# Fitting a nanobody to the strands of cyanovirin

How do you grip a surface built mostly from beta strands, where aromatic rings lie among small, polar and charged side chains? A binder has to cover the nonpolar patches while leaving the polar groups either a partner or access to water. That is the problem posed by our target, a cyanovirin from Pseudomonadota.

Here is the target: MSRFIPAGSYQKTASHINSNLYGKARRRDQSWIASGFNISSLSGGLVNYDGALQSENDSLPVTGFIPNGSYQQTTENIAVALTAYCQKRDGSWQWASLDITSYKQGDGDIANIDGELKIQK

And here is our starting nanobody: EVQVVESGGGLVQPGGSLRLSCAASGFSPSSGVVFMGWYRQAPGNQHERVAIIQVSGDTDYPDSVKGRFTISRDNAKNTGYLQMNSLKSEDTAVYYCAATLLVNINKIYWGQGTQVTVSS

Computed backbone of the complex, before any changes:
Amino acid sequence: MSRFIPAGSYQKTASHINSNLYGKARRRDQSWIASGFNISSLSGGLVNYDGALQSENDSLPVTGFIPNGSYQQTTENIAVALTAYCQKRDGSWQWASLDITSYKQGDGDIANIDGELKIQK
Amino acid sequence: EVQVVESGGGLVQPGGSLRLSCAASGFSPSSGVVFMGWYRQAPGNQHERVAIIQVSGDTDYPDSVKGRFTISRDNAKNTGYLQMNSLKSEDTAVYYCAATLLVNINKIYWGQGTQVTVSS
């Protein structure tokens, strides 16, 4: 299981499961730009390269769903979204998004409820 | 108030092309569009994902449109585009834009839709 994809019952009825990190990254000219990185398969950390978040071979341990890396020093409003194409009860499929920035073990099951991702306690 | 507005729909013959636009506005400069997508719905059918694009530039398409449709975005304008080529009658639908903002990534903002009709 990917480090940045949370476990949960939603996985049984979802496809195209991804985690994306977002933030306002500082550029070298001191301006700020919305930026992001698909962290679904990330094995290391992230760096901010002139407003563009990129992977780096940093293996520092993490707890939760926010990757380590020097980007944190120059990136504001960091958030992580779990996204998936979730099956509804009528058999159709629906795109869903869930903020998992602060999600951690023990917060409850992540479930697909009629095409929506929800944390259930 | 956050608004998402589609444009560019219309009537086109099979094999033709259209370009849809989706403009997001009404949010502070400290935010930005982090996700943008297009969905469509034809009468009697369910909503179908058409294309998504992340602020990173990552895209995703279902097989039904892959190779024919291209999503793009202009992050400075908070605007996305859907280039639809080689249009077929089965592409006839109302096309809806969806957007997610940095400051509230649980909320999806939907446009009101734009009609695309592919007919001889």

The structures and binding outcomes we will look at all come from computation, and none has been measured. Numbering runs sequentially along each chain and follows no antibody scheme.

At the outset, all three binding loops of the nanobody, CDR1, CDR2 and CDR3, meet the target's Tyr22. CDR1 also reaches the target's Lys24 and Trp95, CDR3 extends to its Ser97 and Asp99, and the framework rests against its Tyr85 and Ser92. Each mutant is made from the best design so far, which we call the current lead.

## Asn106 to Gly

Let me flag Asn106 to Gly, which is predicted to bind more tightly than the starting design. In CDR3, the asparagine forms a hydrogen bond with the backbone of the target's Asp99, whereas glycine only grazes Ser97 and Asp99.

Elsewhere, the binder's His47 backbone and Arg49 gain hydrogen bonds to the target's Tyr85 and His16, respectively, and its Ile108 settles against the target's Ala96. The binder's Ser31 loses a backbone hydrogen bond to the target's Lys24, and its Gln54 leaves the target's Asn20. Glycine's flexibility may let the nanobody seat itself better overall. We carry Gly106 forward.

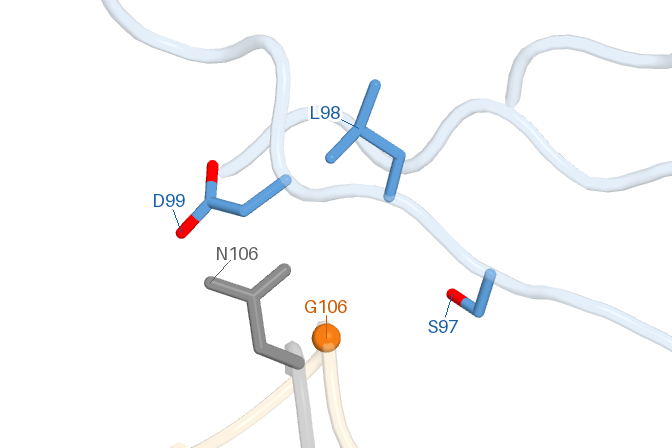
Asn106 to Gly, with the old side chain in gray, the new residue in orange, and the target's Ser97, Leu98 and Asp99 in blue. Each close-up shows one of several predicted models, with close polar atoms joined by dashes; the text counts only contacts that most of the models share.

## Val55 to Leu

When we assess Val55 to Leu, the binder is predicted to underperform the current lead by a wide margin. This CDR2 valine nestles against the target's Tyr22, Ala34 and Ser35. With leucine, no reliable pose emerges, so we have no new contacts to read. Leucine is also hydrophobic, which suggests that the trouble lies in its length or branching.

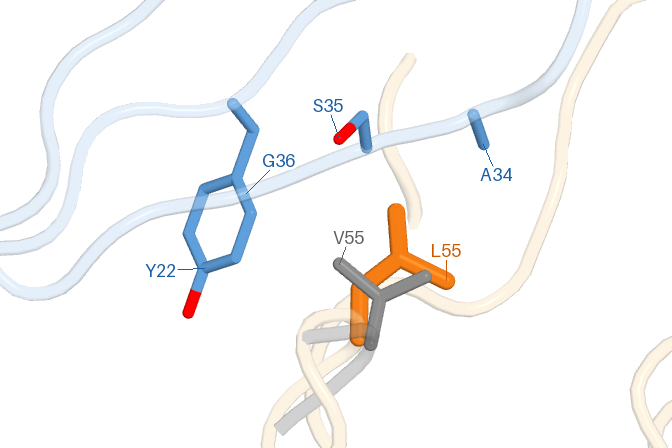
Val55 to Leu beside the target's Tyr22, Ala34, Ser35 and Gly36.

## Val55 to Pro

Now, when it comes to Val55 to Pro, predicted binding gets far worse. Again the nanobody cannot be placed with confidence. Proline is close to valine in size, but its ring restricts the backbone and removes an amide hydrogen, so it may be unable to reproduce valine's fit against the target's Tyr22, Ala34 and Ser35. Valine stays.

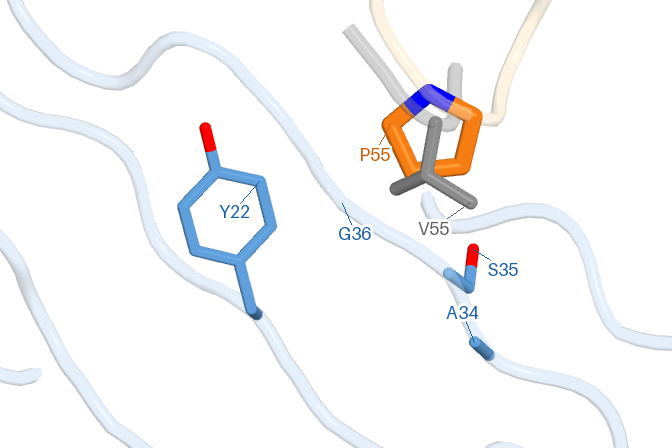
Val55 to Pro, with the target's Tyr22 and Ala34 through Gly36.

## Val34 to Ile

Against this target, the Val34 to Ile mutant is modelled as a much worse binder than the current lead. The binder's Val34 sits in CDR1 and presses on the target's Tyr22. Isoleucine adds just one carbon, yet leaves us without a trustworthy pose. One reading is that there is very little spare room beside that ring.

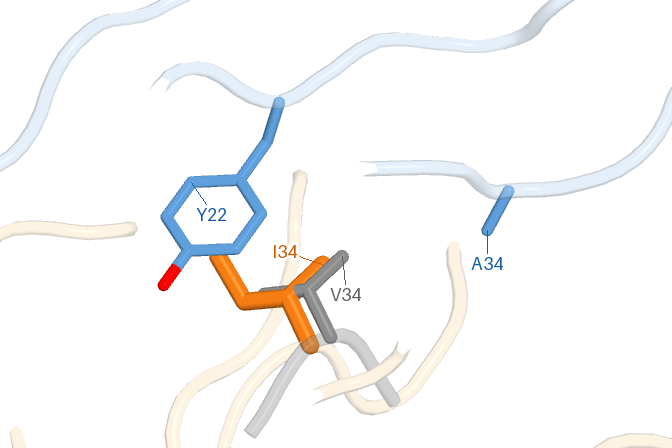
The binder's Val34 to Ile substitution near the target's Tyr22 and Ala34.

## Gly32 to Ala

The Gly32 to Ala mutant's computed binding surpasses that of the current lead. Glycine at this CDR1 position has no lasting contact with the target, while alanine brushes its Lys24 and Ala34. The methyl group may fill a little space or steady the loop, though such light contact cannot tell us which. Ala32 joins Gly106 in the current lead.

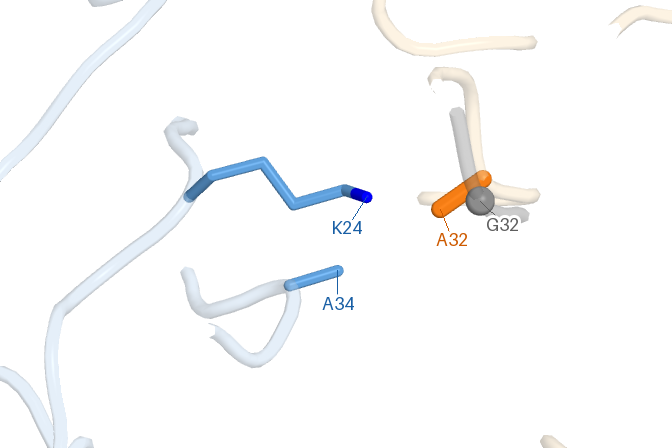
Gly32 to Ala beside the target's Lys24 and Ala34.

## Ser30 to Arg

Next comes Ser30 to Arg, and the predicted verdict is a roughly equivalent binder. In the current lead, the backbone of this CDR1 serine forms a hydrogen bond with the target's Lys24. Arginine gives up that bond and only skims Lys24 and Asn77, while the binder's Leu102 also loses its packing against the lysine. These losses appear to cost little, but with no gain we keep serine.

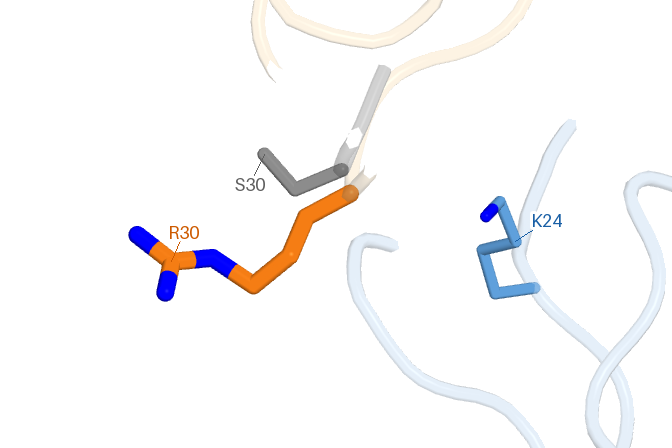
Ser30 to Arg next to the target's Lys24.

## Ser31 to Asp

Let me flag Ser31 to Asp, where we expect tighter binding than with the current lead. Both residues, in CDR1, make only glancing contact with the target's Lys24, so the contacts do not explain the gain. A negative charge might be drawn to that lysine from a distance, but no salt bridge appears. We carry Asp31 forward with Ala32 and Gly106.

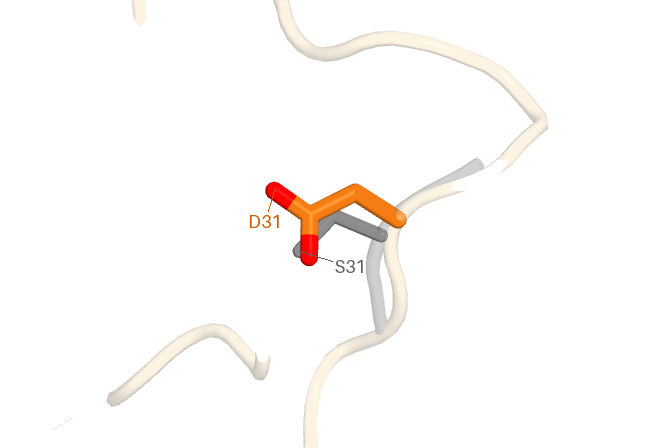
Ser31 to Asp, with no target residue near enough to be drawn.

## Phe35 to Val

Assessing Phe35 to Val, we find a binder predicted to perform much like the current lead. The CDR1 phenylalanine lies against the target's Trp95. Valine meets the target's Tyr22 instead, and the binder's Ile52 picks up contact with the tryptophan. That exchange of nonpolar contacts may offset the loss of the phenyl ring. The current lead retains Phe35.

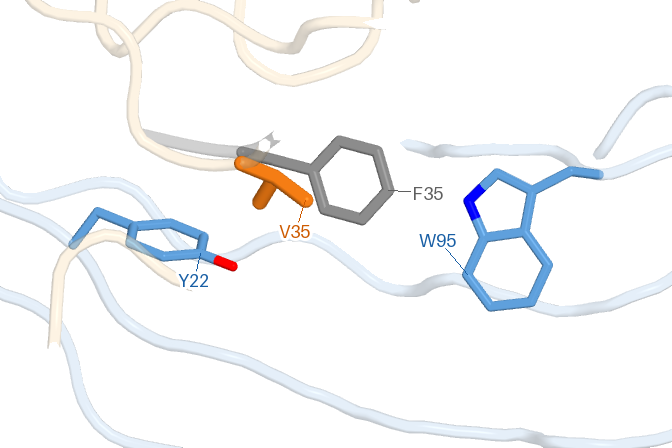
Phe35 to Val with the target's Tyr22 and Trp95.

## Pro29 to Ser

When it comes to Pro29 to Ser, modelled binding stays about where it was. Proline and serine alike just graze the target's Lys24. Trading a rigid ring for a small polar group seems to matter little at this edge of CDR1, and we keep proline.

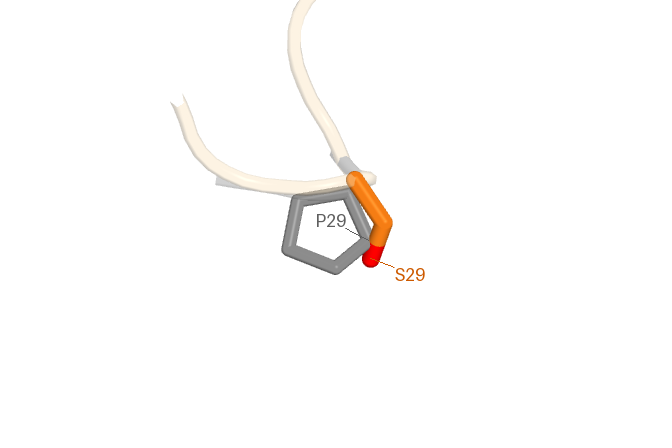
Pro29 to Ser, with no target residue within drawing range.

## Leu102 to Asn

For this target, the Leu102 to Asn mutant is predicted to be a far poorer binder than the current lead. The CDR3 leucine spreads across the target's Tyr22, Gly23, Lys24 and Asn77, whereas asparagine keeps only a faint touch on Lys24. The binder's Ile105 gains contact with the target's Val80, apparently too little to compensate. A polar amide is costly to take out of water, and probably covers this patch poorly.

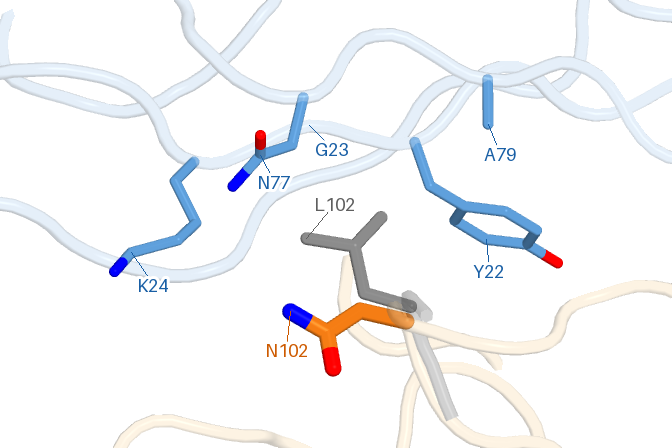
Leu102 to Asn among the target's Tyr22, Gly23, Lys24, Asn77 and Ala79.

## Pro29 to Thr

The Pro29 to Thr mutant's expected binding roughly parallels that of the current lead. Where proline scarcely reaches the target's Lys24, threonine forms a backbone hydrogen bond to it. An exposed bond like this may simply replace one with water. Neither serine nor threonine offers a clear advantage here, so Pro29 remains.

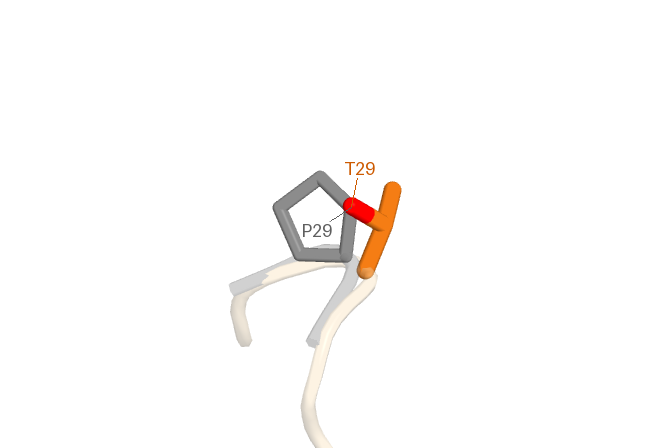
Pro29 to Thr, with no target residue close enough to show.

## Ala32 to Phe

We turn to Ala32 to Phe, and the computed verdict is an impaired binder. Alanine lightly touches the target's Lys24 and Ala34, while phenylalanine presses against both and against Gly23. So more contact need not mean a better design. Since alanine outranks both glycine and phenylalanine, this position plausibly has room for a methyl group but takes a ring only with strain. Alanine stays.

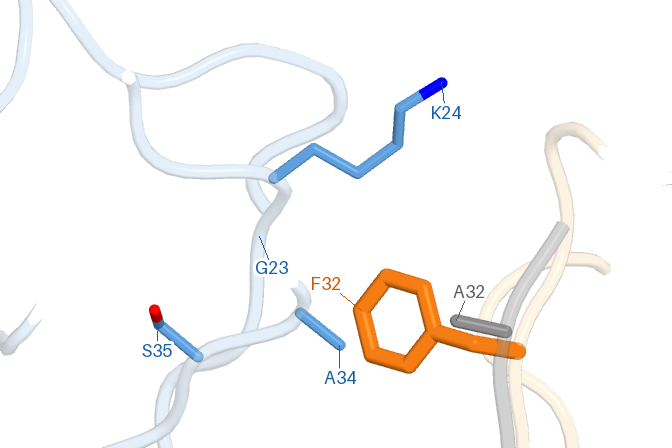
Ala32 to Phe beside the target's Gly23, Lys24, Ala34 and Ser35.

## Val34 to Gln

Let me flag Val34 to Gln, predicted to bind far more loosely than the current lead. Valine's packing on the target's Tyr22 gives way to a complex too uncertain to interpret. Glutamine is both longer and more polar. Because the nonpolar isoleucine also fares badly, size may be the shared problem.

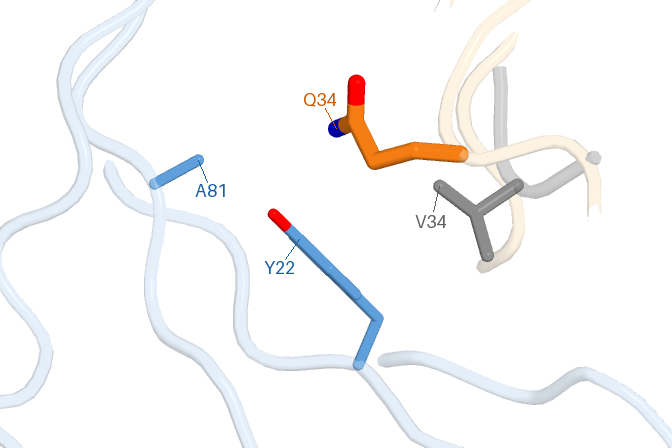
Val34 to Gln with the target's Tyr22 and Ala81.

## Val55 to Asn

When we assess Val55 to Asn, the modelled binder falls far short of the current lead. Asparagine still meets the target's Tyr22 and Ser35 but loses its Ala34, and the neighboring binder residue, Gln54, stops packing against the tyrosine. Together with leucine and proline, this suggests a position that needs both valine's shape and its nonpolar surface.

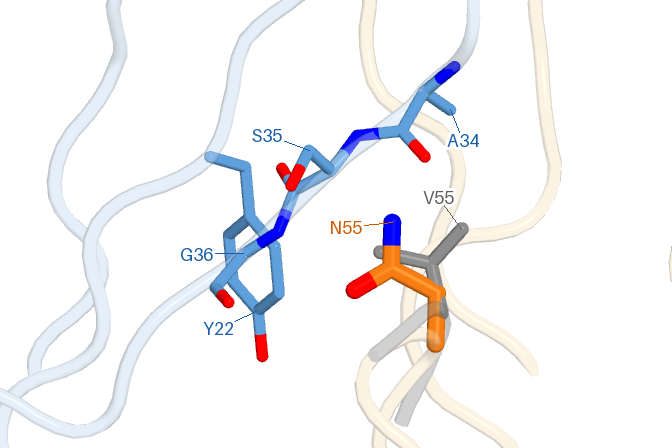
Val55 to Asn near the target's Tyr22, Ala34, Ser35 and Gly36.

## Leu102 to Ile

Now, with Leu102 to Ile, predicted binding gets worse. Isoleucine holds on to the target's Gly23, Lys24 and Asn77 but loses Tyr22. Moving the branch closer to the backbone seems to cost the contact with that ring. The setback is smaller than with asparagine, consistent with more of the packing surviving. We keep leucine.

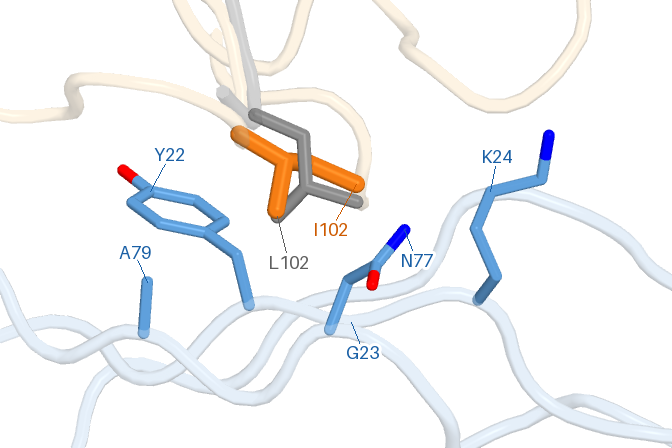
Leu102 to Ile with the target's Tyr22, Gly23, Lys24, Asn77 and Ala79.

## Val34 to Ala

Against this target, the Val34 to Ala mutant is expected to be a worse binder than the current lead. Alanine still rests on the target's Tyr22, but the contacts around it shift. The binder's Ser30 switches its backbone hydrogen bond from the target's Lys24 to Asn77, the binder's Pro29 gains one to that lysine, and its Phe35 reaches the target's Thr83. Alanine probably underfills the space, which costs less than the larger residues do. Valine stays.

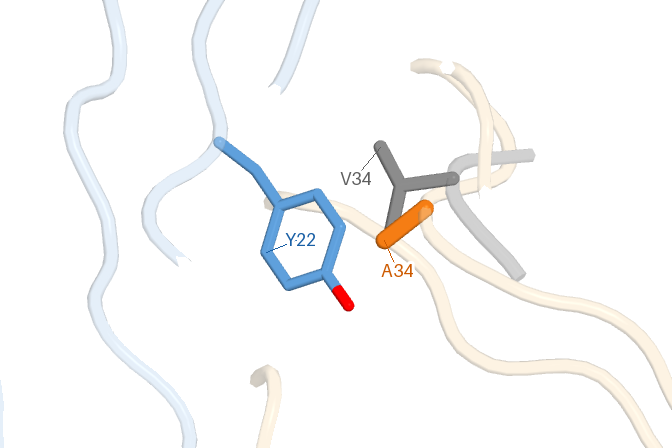
Val34 to Ala beside the target's Tyr22.

## Ser31 to Asp, Gly32 to Ala and Asn106 to Gly together

The best design of the series carries these three substitutions: EVQVVESGGGLVQPGGSLRLSCAASGFSPSDAVVFMGWYRQAPGNQHERVAIIQVSGDTDYPDSVKGRFTISRDNAKNTGYLQMNSLKSEDTAVYYCAATLLVNIGKIYWGQGTQVTVSS

It is predicted to bind far better than the starting nanobody, with moderate confidence in the modelled interface.

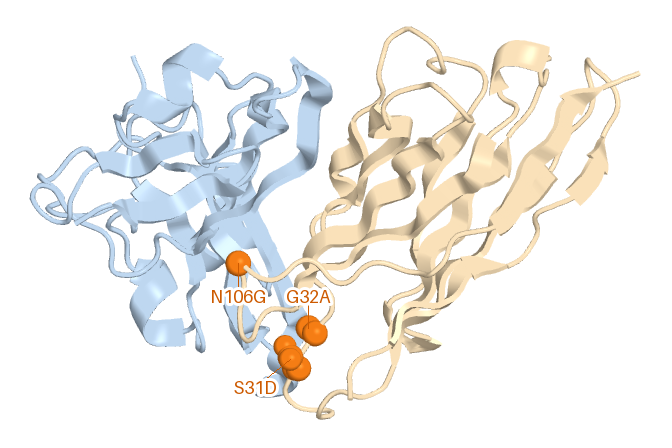
The whole final complex, with the target in pale blue, the binder in pale orange, and the substitutions at positions 31, 32 and 106 as orange spheres.

So what does this target want from a binder? Above all, the predictions favor closely fitted aliphatic side chains around its Tyr22: valine at binder positions 34 and 55, and leucine at 102. The binder's Gln54 adds packing and a hydrogen bond to the same tyrosine. Its Ile105 spans the target's Tyr22, Ala79, Ala81 and Asp99, and its Phe35, Tyr39 and Ile108 cover the target's Trp95. Of these supporting residues only Phe35 is varied here, and valine serves about as well.

Around that core, the predictions favor a binder with glycine at 106, alanine at 32 and aspartate at 31, and they are largely indifferent to the substitutions tried at 29 and 30. They argue against a bulky ring at 32, proline at 55, and polar amides at 34, 55 or 102. At those three core positions, even the modest nonpolar substitutions weaken predicted binding, so size and branching need to match along with the chemistry.